Side-chain substitutions in a minibinder against HisH

The starting design was a 94-residue minibinder that lay with its second helix and several strands against bacterial HisH, a subunit of imidazole glycerol phosphate synthase. Every structure and binding outcome described here was predicted by computation, and none was measured.

Target sequence: MRTSVAIIDVGINNLLSVTSAFEFCGAKVSLVKNENDLLQAERLVLPGVGAFKDGMKKLEGEQLISGIKKISEEGKPLLGICLGMQMLFDSSLEFGLSPGLGLIPGKVVPIPPKDKSENNIRIPHIGWSSLYPCGDAGMWEETVFKKVKVGSFVYFVHSFMAVPEQGKHILAETQYCGHRIVAAVKKDNIFGCQFHPEKSGEVGLSIIDAFLQET

Starting design: MSRRMREKLEELKRIMADAKEELERELGVTVRVKVTPAPKGRLLADLPDTTLPPDVSLQDADRFTERKVKANLDLPVVTGPDREGIIKVLVRVG

This is the structural model for those sequences.
């Protein structure tokens, strides 16, 4: 029996790529646009690209925010991808202060525009960057990173970054022009990745496959 | 190689040849396509070593490739650039 997954579709995402990656990993994918269908999910994916404020407005306009919180409180696995990861936090400073889902304490801020030598850096962060654990490397065991080797490369494209309030929620990090970038987060059944696993080759597919095995 | 795998390989070659022709028209470049079997019942194709025009991003080429392949191939497919900038198409057979 194929593992089912619900992917939120409110027009803020690249659904073709995400859907294809989950199907490639053997999932039965459902696209959900309303709370009733969302509440039937056993696993939920919140994808997204673009502006944080626009993403949150679309979730609110489709009345999905309370449903996402209910699924998370029930202990169902939740994965936020790129913008979807950022929306897991309390707020974002993208184009003024915008409230998020508040599922993981913290905020979303611009990638600092200058390196330590005060030289301007290229924004957005686009390209392949390596993943490493924050602190205890053993924390990748029993997570969606269980098959990921330290230093594996994944694909990033983003201009804003998450700043979790508590370091214990940081699952993985990378570096960009001397800045530490939170690459992935975990809080209980809630996971997030700033990179695009659907575009990150076998490493990304291993993360998707591990997410499908979460209970 | 099984008969089912050979049939899917030939179908993928046809689809990639069509995508190649469209990419050459739209992007003004020469594209080389190579399709090979991959381990564990997967097929691998890539848009080989071409130089994109300055006004065409790798992300645009990947998006175009993904849409073209998905529209013409009824199999699970993942596309994306690799670290060397080659767009890989991974197709699961079985």
């Amino acid at each position: 029996m194929r593992t089912s997954v619900a992917i939120i579709d409110v027009g803020i995402n690249n659904l073709l790529s995400v859907t294809s990656a989950f199907e490639f990993c053997g999932a039965k994918v459902s696209l959900v646009k309303n709370e009733n269908d969302l509440l039937q999910a056993e696993r939920l994916v919140l994808p997204g690209v673009g502006a944080f404020k626009d993403g949150m407005k679309k979730l609110e306009g489709e009345q999905l925010i309370s449903g996402i919180k209910k699924i998370s409180e029930e202990g169902k696995p939740l994965l936020g991808i790129c913008l979807g990861m950022q929306m897991l936090f309390d707020s974002s400073l993208e184009f003024g202060l915008s409230p998020g889902l508040g599922l993981i304490p913290g905020k979303v801020v611009p990638i600092p525009p200058k390196d330590k030598s005060e030289n301007n850096i290229r924004i957005p962060h686009i390209g392949w960057s390596s993943l490493y654990p924050c602190g205890d490397a053993g924390m990748w065991e029993e997570t969606v990173f269980k098959k990921v080797k330290v230093g594996s490369f994944v694909y990033f494209v983003h201009s804003f970054m998450a700043v979790p309030e508590q370091g214990k929620h940081i699952l993985a990090e990378t570096q960009y022009c001397g800045h530490r970038i939170v690459a992935a987060v975990k809080k209980d059944n809630i996971f997030g990745c700033q990179f695009h696993p659907e575009k990150s080759g076998e490493v990304g597919l291993s993360i998707i496959d591990a997410f499908l095995q979460e209970t | 190689m099984s008969r089912r795998m050979r049939e899917k390989l030939e179908e993928l070659k046809r689809i990639m040849a069509d995508a190649k022709e469209e990419l050459e028209r739209e992007l003004g470049v020469t594209v080389r396509v190579k399709v090979t079997p991959a381990p564990k019942g997967r097929l691998l194709a890539d848009l080989p070593d071409t130089t994109l025009p300055p006004d065409v991003s790798l992300q645009d080429a990947d998006r175009f490739t993904e849409r073209k392949v998905k529209a013409n191939l009824d199999l699970p497919v993942v596309t994306g650039p690799d670290r060397e900038g080659i767009i890989k198409v991974l197709v699961r057979v079985g």

The binder's Arg42, Pro76, Val78, Leu90 and Arg92 gathered around the target's Phe24, while its Asp62, Glu66 and Thr79 made polar contacts with the target's Lys199. Each trial altered the best design so far, called the template.

Trial 1 combined E66K and R83F. Glu66, in the binder's second helix, had touched the target's Leu16 and Ser17 and formed a salt bridge with Lys199; the binder's loop residue Arg83 had rested on the target's Trp128 and Phe153. The variant was predicted to bind far more weakly and was discarded. No reliable pose emerged. A lysine facing the target's Lys199 may be repelled, though either substitution could be responsible.

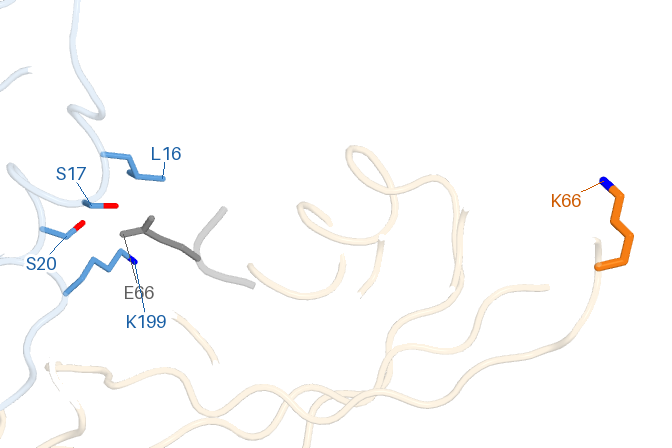
E66K overlaid on the earlier pose, with the old side chain gray, the new one orange and the target's Leu16, Ser17, Ser20 and Lys199 blue. Throughout, dashed lines are the polar contacts of just the one model drawn; the text goes by what most predictions agree on, which may be fewer bonds.

Trial 2 paired R83Y with L90H, changing the arginine beside the target's Trp128 and a fourth-strand leucine against the target's Phe24. It ranked far lower, leaving the template unchanged. The binder could not be placed with confidence; polar histidine may be a poor substitute for leucine against a phenyl ring.

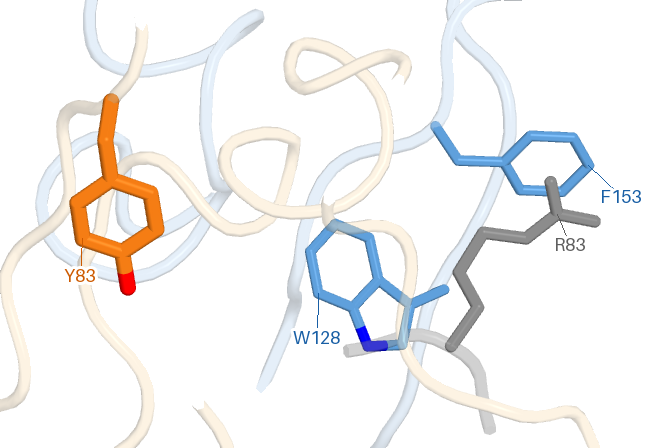
R83Y overlaid on the earlier pose, beside the target's Trp128 and Phe153.

Trial 3 tried R83Y with K70N. The binder's Lys70, in the second helix, had lain against the target's Leu16 and paired with its Glu23. The predicted effect was strongly negative, and neither substitution was kept. The pose was again uncertain, and the shared R83Y was a suspect without being isolated.

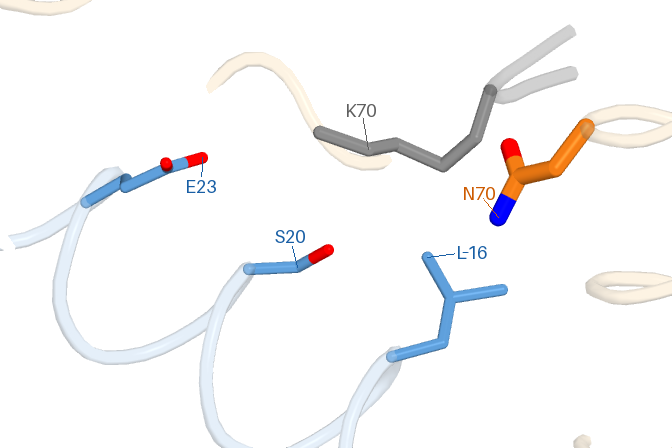
K70N overlaid on the earlier pose, near the target's Leu16, Ser20 and Glu23.

Trial 4 introduced G80W and L90V. Gly80, in the binder's third strand, had only grazed the target's Lys199, while binder Leu90 contacted the target's Phe24. This design was predicted to bind far more tightly and became the template. Trp80 lay against the target's Trp128, Lys199 and Gly201, Val90 still met the target's Phe24, and the binder's Pro81 gained a backbone hydrogen bond to the target's Trp128. The large indole probably covered surface that glycine had left bare, although the substitutions were not tested separately.

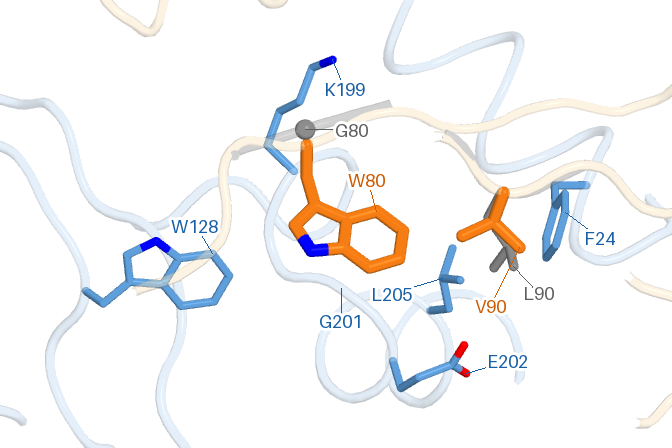
G80W and L90V among the target's Phe24, Trp128, Lys199 and Gly201.

Trial 5 made Q59L, K70A and R83K. Gln59, in the binder's second helix, had hydrogen-bonded to the target's Tyr155; the lysine had reached the target's Leu16, Ser20 and Glu23, and the arginine its Trp128 and Phe153. The set was predicted to be severely damaging and was dropped. There was no dependable pose, but leucine and alanine side chains cannot supply the former polar bonds, which may have contributed.

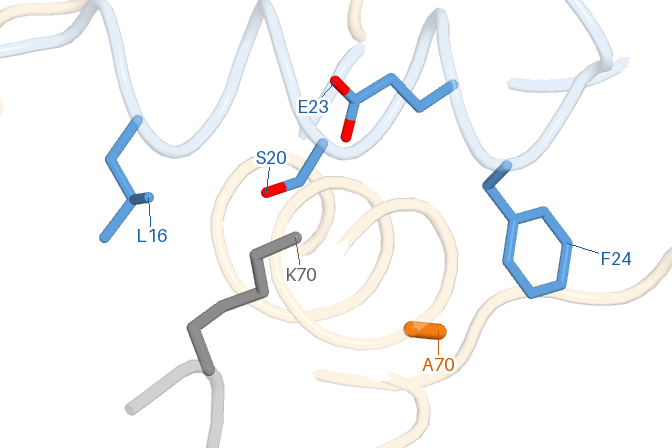
K70A overlaid on the earlier pose, with the target's Leu16, Ser20, Glu23 and Phe24.

Trial 6 brought together K70L, P76Y and V77M. Besides the lysine paired with the target's Glu23, it changed a loop proline on the target's Phe24 and a third-strand valine that skimmed its Ser20 and Phe24. The variant ranked far below the template and was set aside. Its placement was unresolved. Exchanging a rigid proline for bulky tyrosine may have disturbed the loop.

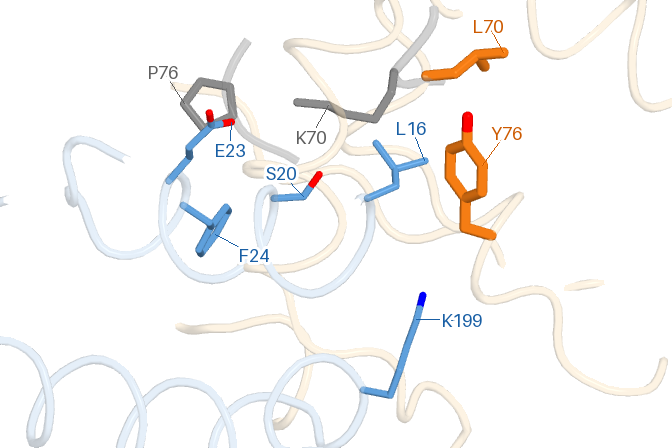
K70L and P76Y overlaid on the earlier pose, near the target's Leu16, Glu23 and Phe24.

Trial 7 tested R67F and V77L. The binder's helical Arg67 had only brushed the target's Leu16, and binder Val77 had been similarly marginal at the target's Ser20 and Phe24. Predicted binding was much weaker, so the template stood. No trustworthy pose was obtained, and the faint original contacts do not explain the loss.

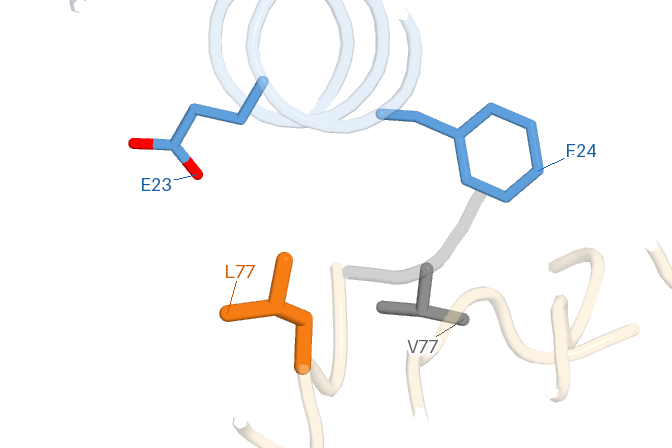
V77L overlaid on the earlier pose, beside the target's Glu23 and Phe24.

Trial 8 combined V78K and R83Q. Val78, in the binder's third strand, had sat against the target's Ala21, Phe24 and Leu205, and binder Arg83 against the target's Trp128 and Phe153. The pair ranked far lower and was not retained. Lys78 added hydrogen bonds to the target's Ser17 and Glu198 backbone, and Gln83 kept the aromatic contacts. However, the binder's Gln59 and Asp62 lost their bonds to the target's Tyr155 and Lys199. Accommodating a charge in a hydrophobic patch may have unsettled the second helix.

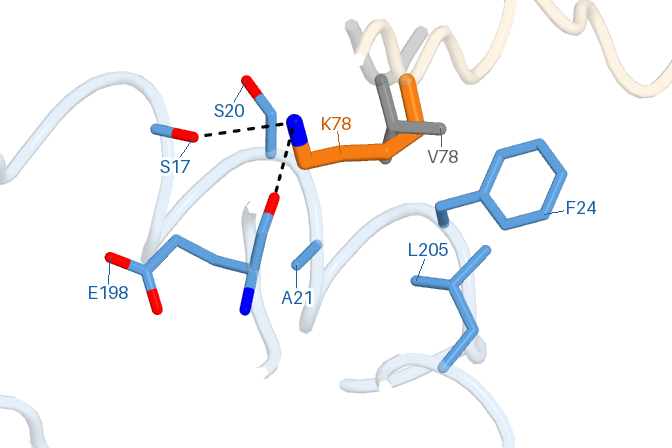
V78K among the target's Ser17, Ala21, Phe24, Glu198 and Leu205.

Trial 9 made A19V, V77F and V90L. In the binder, first-helix Ala19 had no lasting target contact, Val77 was peripheral, and Val90 touched the target's Phe24. The combination was predicted to be highly advantageous and became the template. Val19 stayed clear of the target, Phe77 only skimmed it, and the restored Leu90 still met the target's Phe24. The binder's Lys70 even lost its salt bridge to the target's Glu23. These contacts do not account for the gain; better packing within the binder is one possibility.

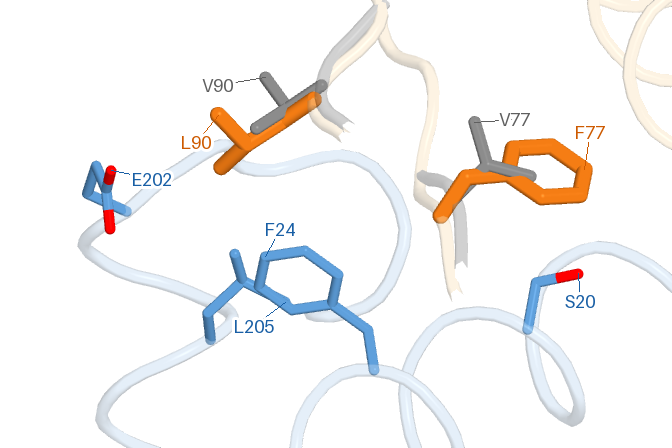
V90L and V77F near the target's Ser20, Phe24, Glu202 and Leu205.

Trial 10 paired V78A with R83F, replacing the valine on the target's Phe24 and Leu205 and the arginine on its Trp128 and Phe153. The predicted effect was strongly negative, and both were abandoned. The pose was uncertain. Alanine may be too small for the hydrophobic patch, though R83F could equally be responsible.

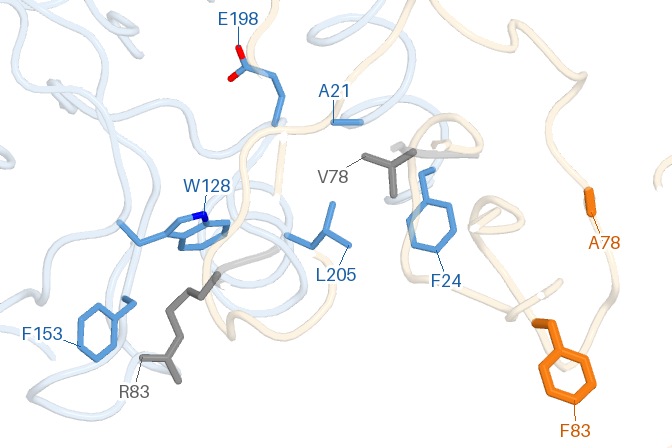
V78A and R83F overlaid on the earlier pose, with the target's Phe24, Trp128, Phe153 and Leu205.

Trial 11 introduced Q59R, E66I and F77L. The glutamine had bonded to the target's Tyr155 and the glutamate to its Ser17 and Lys199, while the phenylalanine had grazed its Ser20, Ala21 and Phe24. The variant was predicted to bind more weakly and was not kept. Arg59 and Leu77 made only glancing contacts, and Ile66 still lay on the target's Leu16 and Ser17, without polar bonds. The binder's Lys70 regained its salt bridge to the target's Glu23, apparently too little compensation.

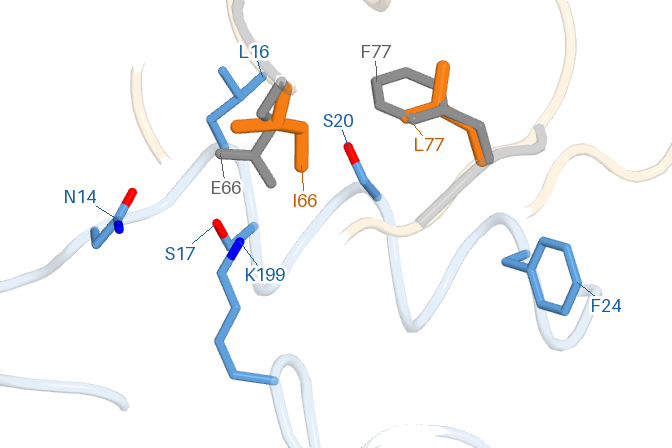
E66I and F77L beside the target's Leu16, Ser17, Phe24 and Lys199.

Trial 12 tried R67M, L90M and V91A. The binder's Leu90 had pressed on the target's Phe24, which the adjacent valine scarcely reached, and the arginine had brushed the target's Leu16. This set ranked far lower and was discarded. No pose could be assigned confidently. Changing neighbouring fourth-strand residues may have loosened the surface facing the target's Phe24.

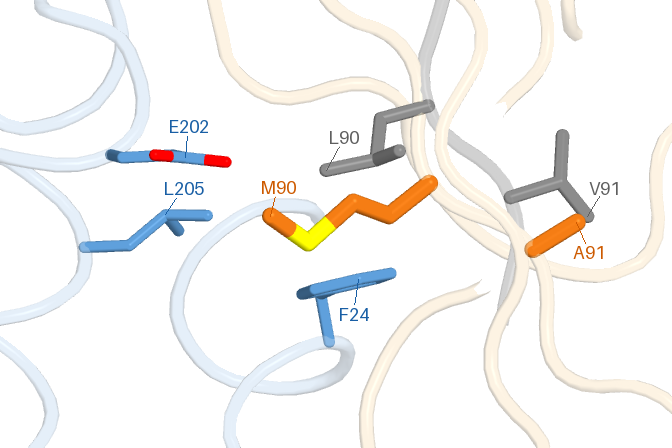
L90M and V91A near the target's Phe24, Glu202 and Leu205.

Trial 13 made D62Q and E66W, replacing the second-helix acids that had paired with the target's Lys199. Binding was predicted to be far weaker, and the template remained. Gln62 had no stable contact, while Trp66 lay on the target's Leu16 and hydrogen-bonded to its Ser20. The binder's Thr79 also lost its hydrogen bonds to the target's Lys199, suggesting that the acids help hold that lysine in place.

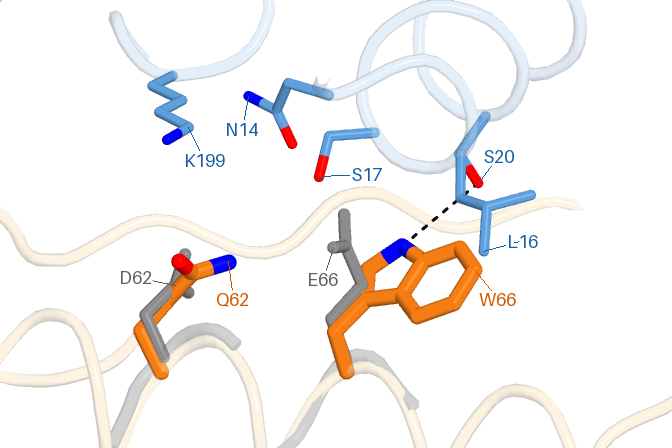
E66W and D62Q with the target's Leu16, Ser17, Ser20 and Lys199.

Trial 14 combined R42L, E66M and K70R. The binder's second-strand Arg42 and helical Glu66 had formed salt bridges with the target's Glu202 and Lys199, respectively, and binder Lys70 had touched the target's Leu16. The predicted effect was negative, so none was carried forward. Leu42 met the target's Phe24, Met66 lay on the target's Leu16 and Ser17, and Arg70 paired with the target's Glu23. These contacts seemingly could not replace the lost charge pairs.

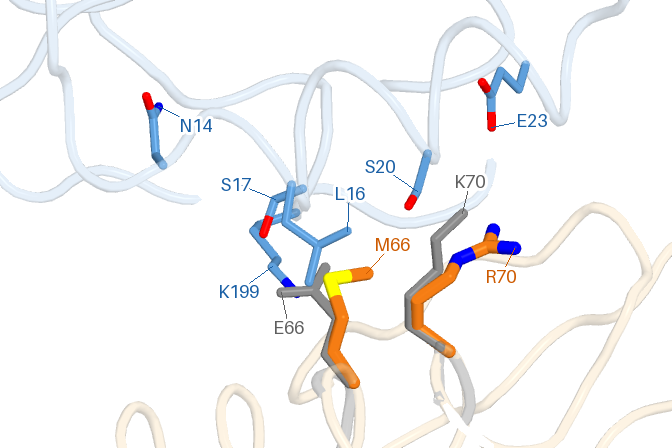
E66M and K70R near the target's Leu16, Ser17, Glu23 and Lys199.

Trial 15 tested K20E in the binder's first helix with T50I and T51V in a loop. None of the old residues had persistently touched the target. The variant ranked higher and became the template. The new residues made no lasting target contact either, so any benefit was presumably indirect, perhaps through overall charge or loop stability.

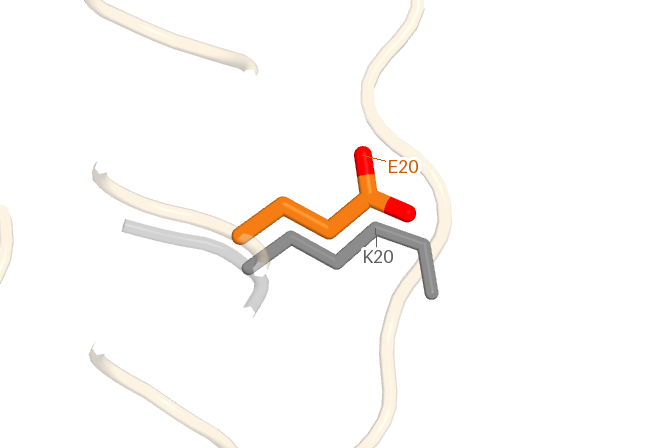
K20E, with no target residue near enough to be drawn.

Trial 16 paired E66N with T79H. The glutamate had bonded to the target's Ser17 and Lys199, and the third-strand threonine had hydrogen-bonded to the same lysine. The pair was predicted to be very damaging and was dropped. With no reliable pose, disruption of the polar network around the target's Lys199 is a plausible but unconfirmed cause.

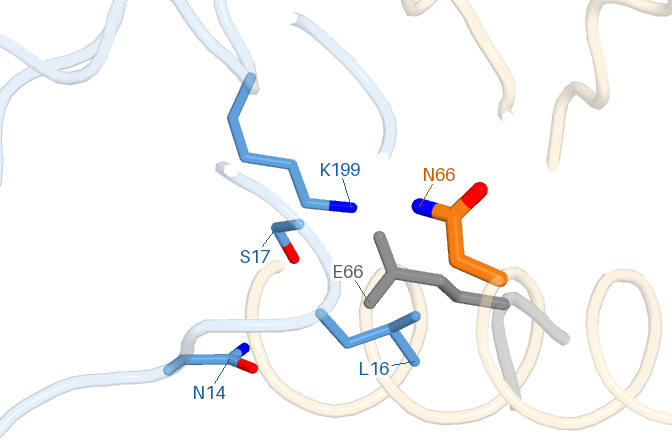
E66N overlaid on the earlier pose, beside the target's Asn14, Leu16, Ser17 and Lys199.

Trial 17 made V78F, R83I and L90M. The valine and leucine had both rested on the target's Phe24, and the arginine on its Trp128 and Phe153. The design ranked far lower and was not adopted. The binder shifted, none of the new side chains held a stable target contact, and binder Thr79 lost its backbone hydrogen bond to the target's Lys199. Phenylalanine may have been too large for the valine's site, although its effect was not isolated.

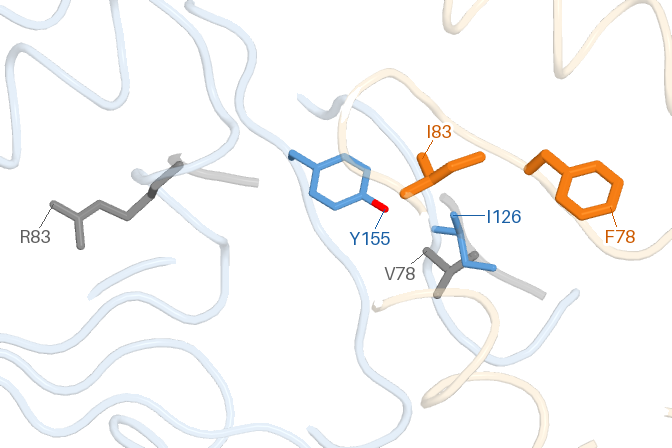
V78F and R83I, with the old binder overlaid on the new pose and the target's Tyr155 and Ile126 drawn.

The best design came from trial 15 and carried A19V, K20E, T50I, T51V, V77F and G80W, with position 90 back at leucine. It ranked far higher than the starting design, and its interface was predicted with confidence.

Final design: MSRRMREKLEELKRIMADVEEELERELGVTVRVKVTPAPKGRLLADLPDIVLPPDVSLQDADRFTERKVKANLDLPFVTWPDREGIIKVLVRVG

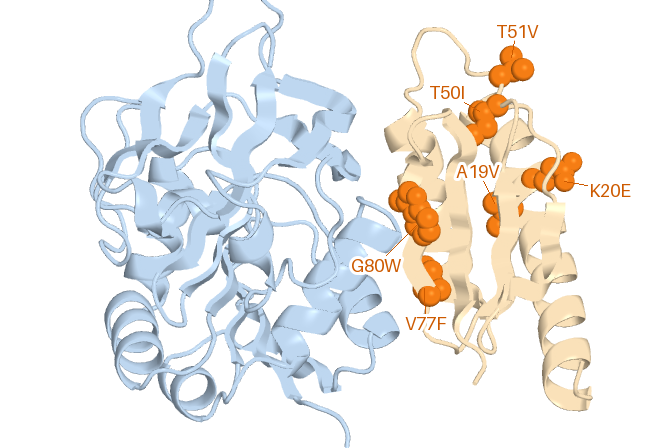
The whole final complex, with the target pale blue, the binder pale orange and side chains that differ from the start as orange spheres.

The predictions favor a binder that surrounds the target's Phe24 with Pro76, Val78 and an aliphatic residue at 90, either leucine or valine, backed by Arg92. They favor acids at binder positions 62 and 66 and threonine at 79 to hold the target's Lys199, with tryptophan at 80 spanning that lysine and the target's Trp128. The best design also kept Arg83 on the target's Trp128 and Phe153, along with binder Gln59 and Arg42 bonded to the target's Tyr155 and Glu202. A salt bridge to the target's Glu23 appeared dispensable.

The predictions argue against removing the acid at binder position 66, making 78 smaller, bulkier or charged, placing histidine or methionine at 90, or replacing Arg83, even with lysine. Because substitutions always came in groups, these preferences are inferences from the combinations tried.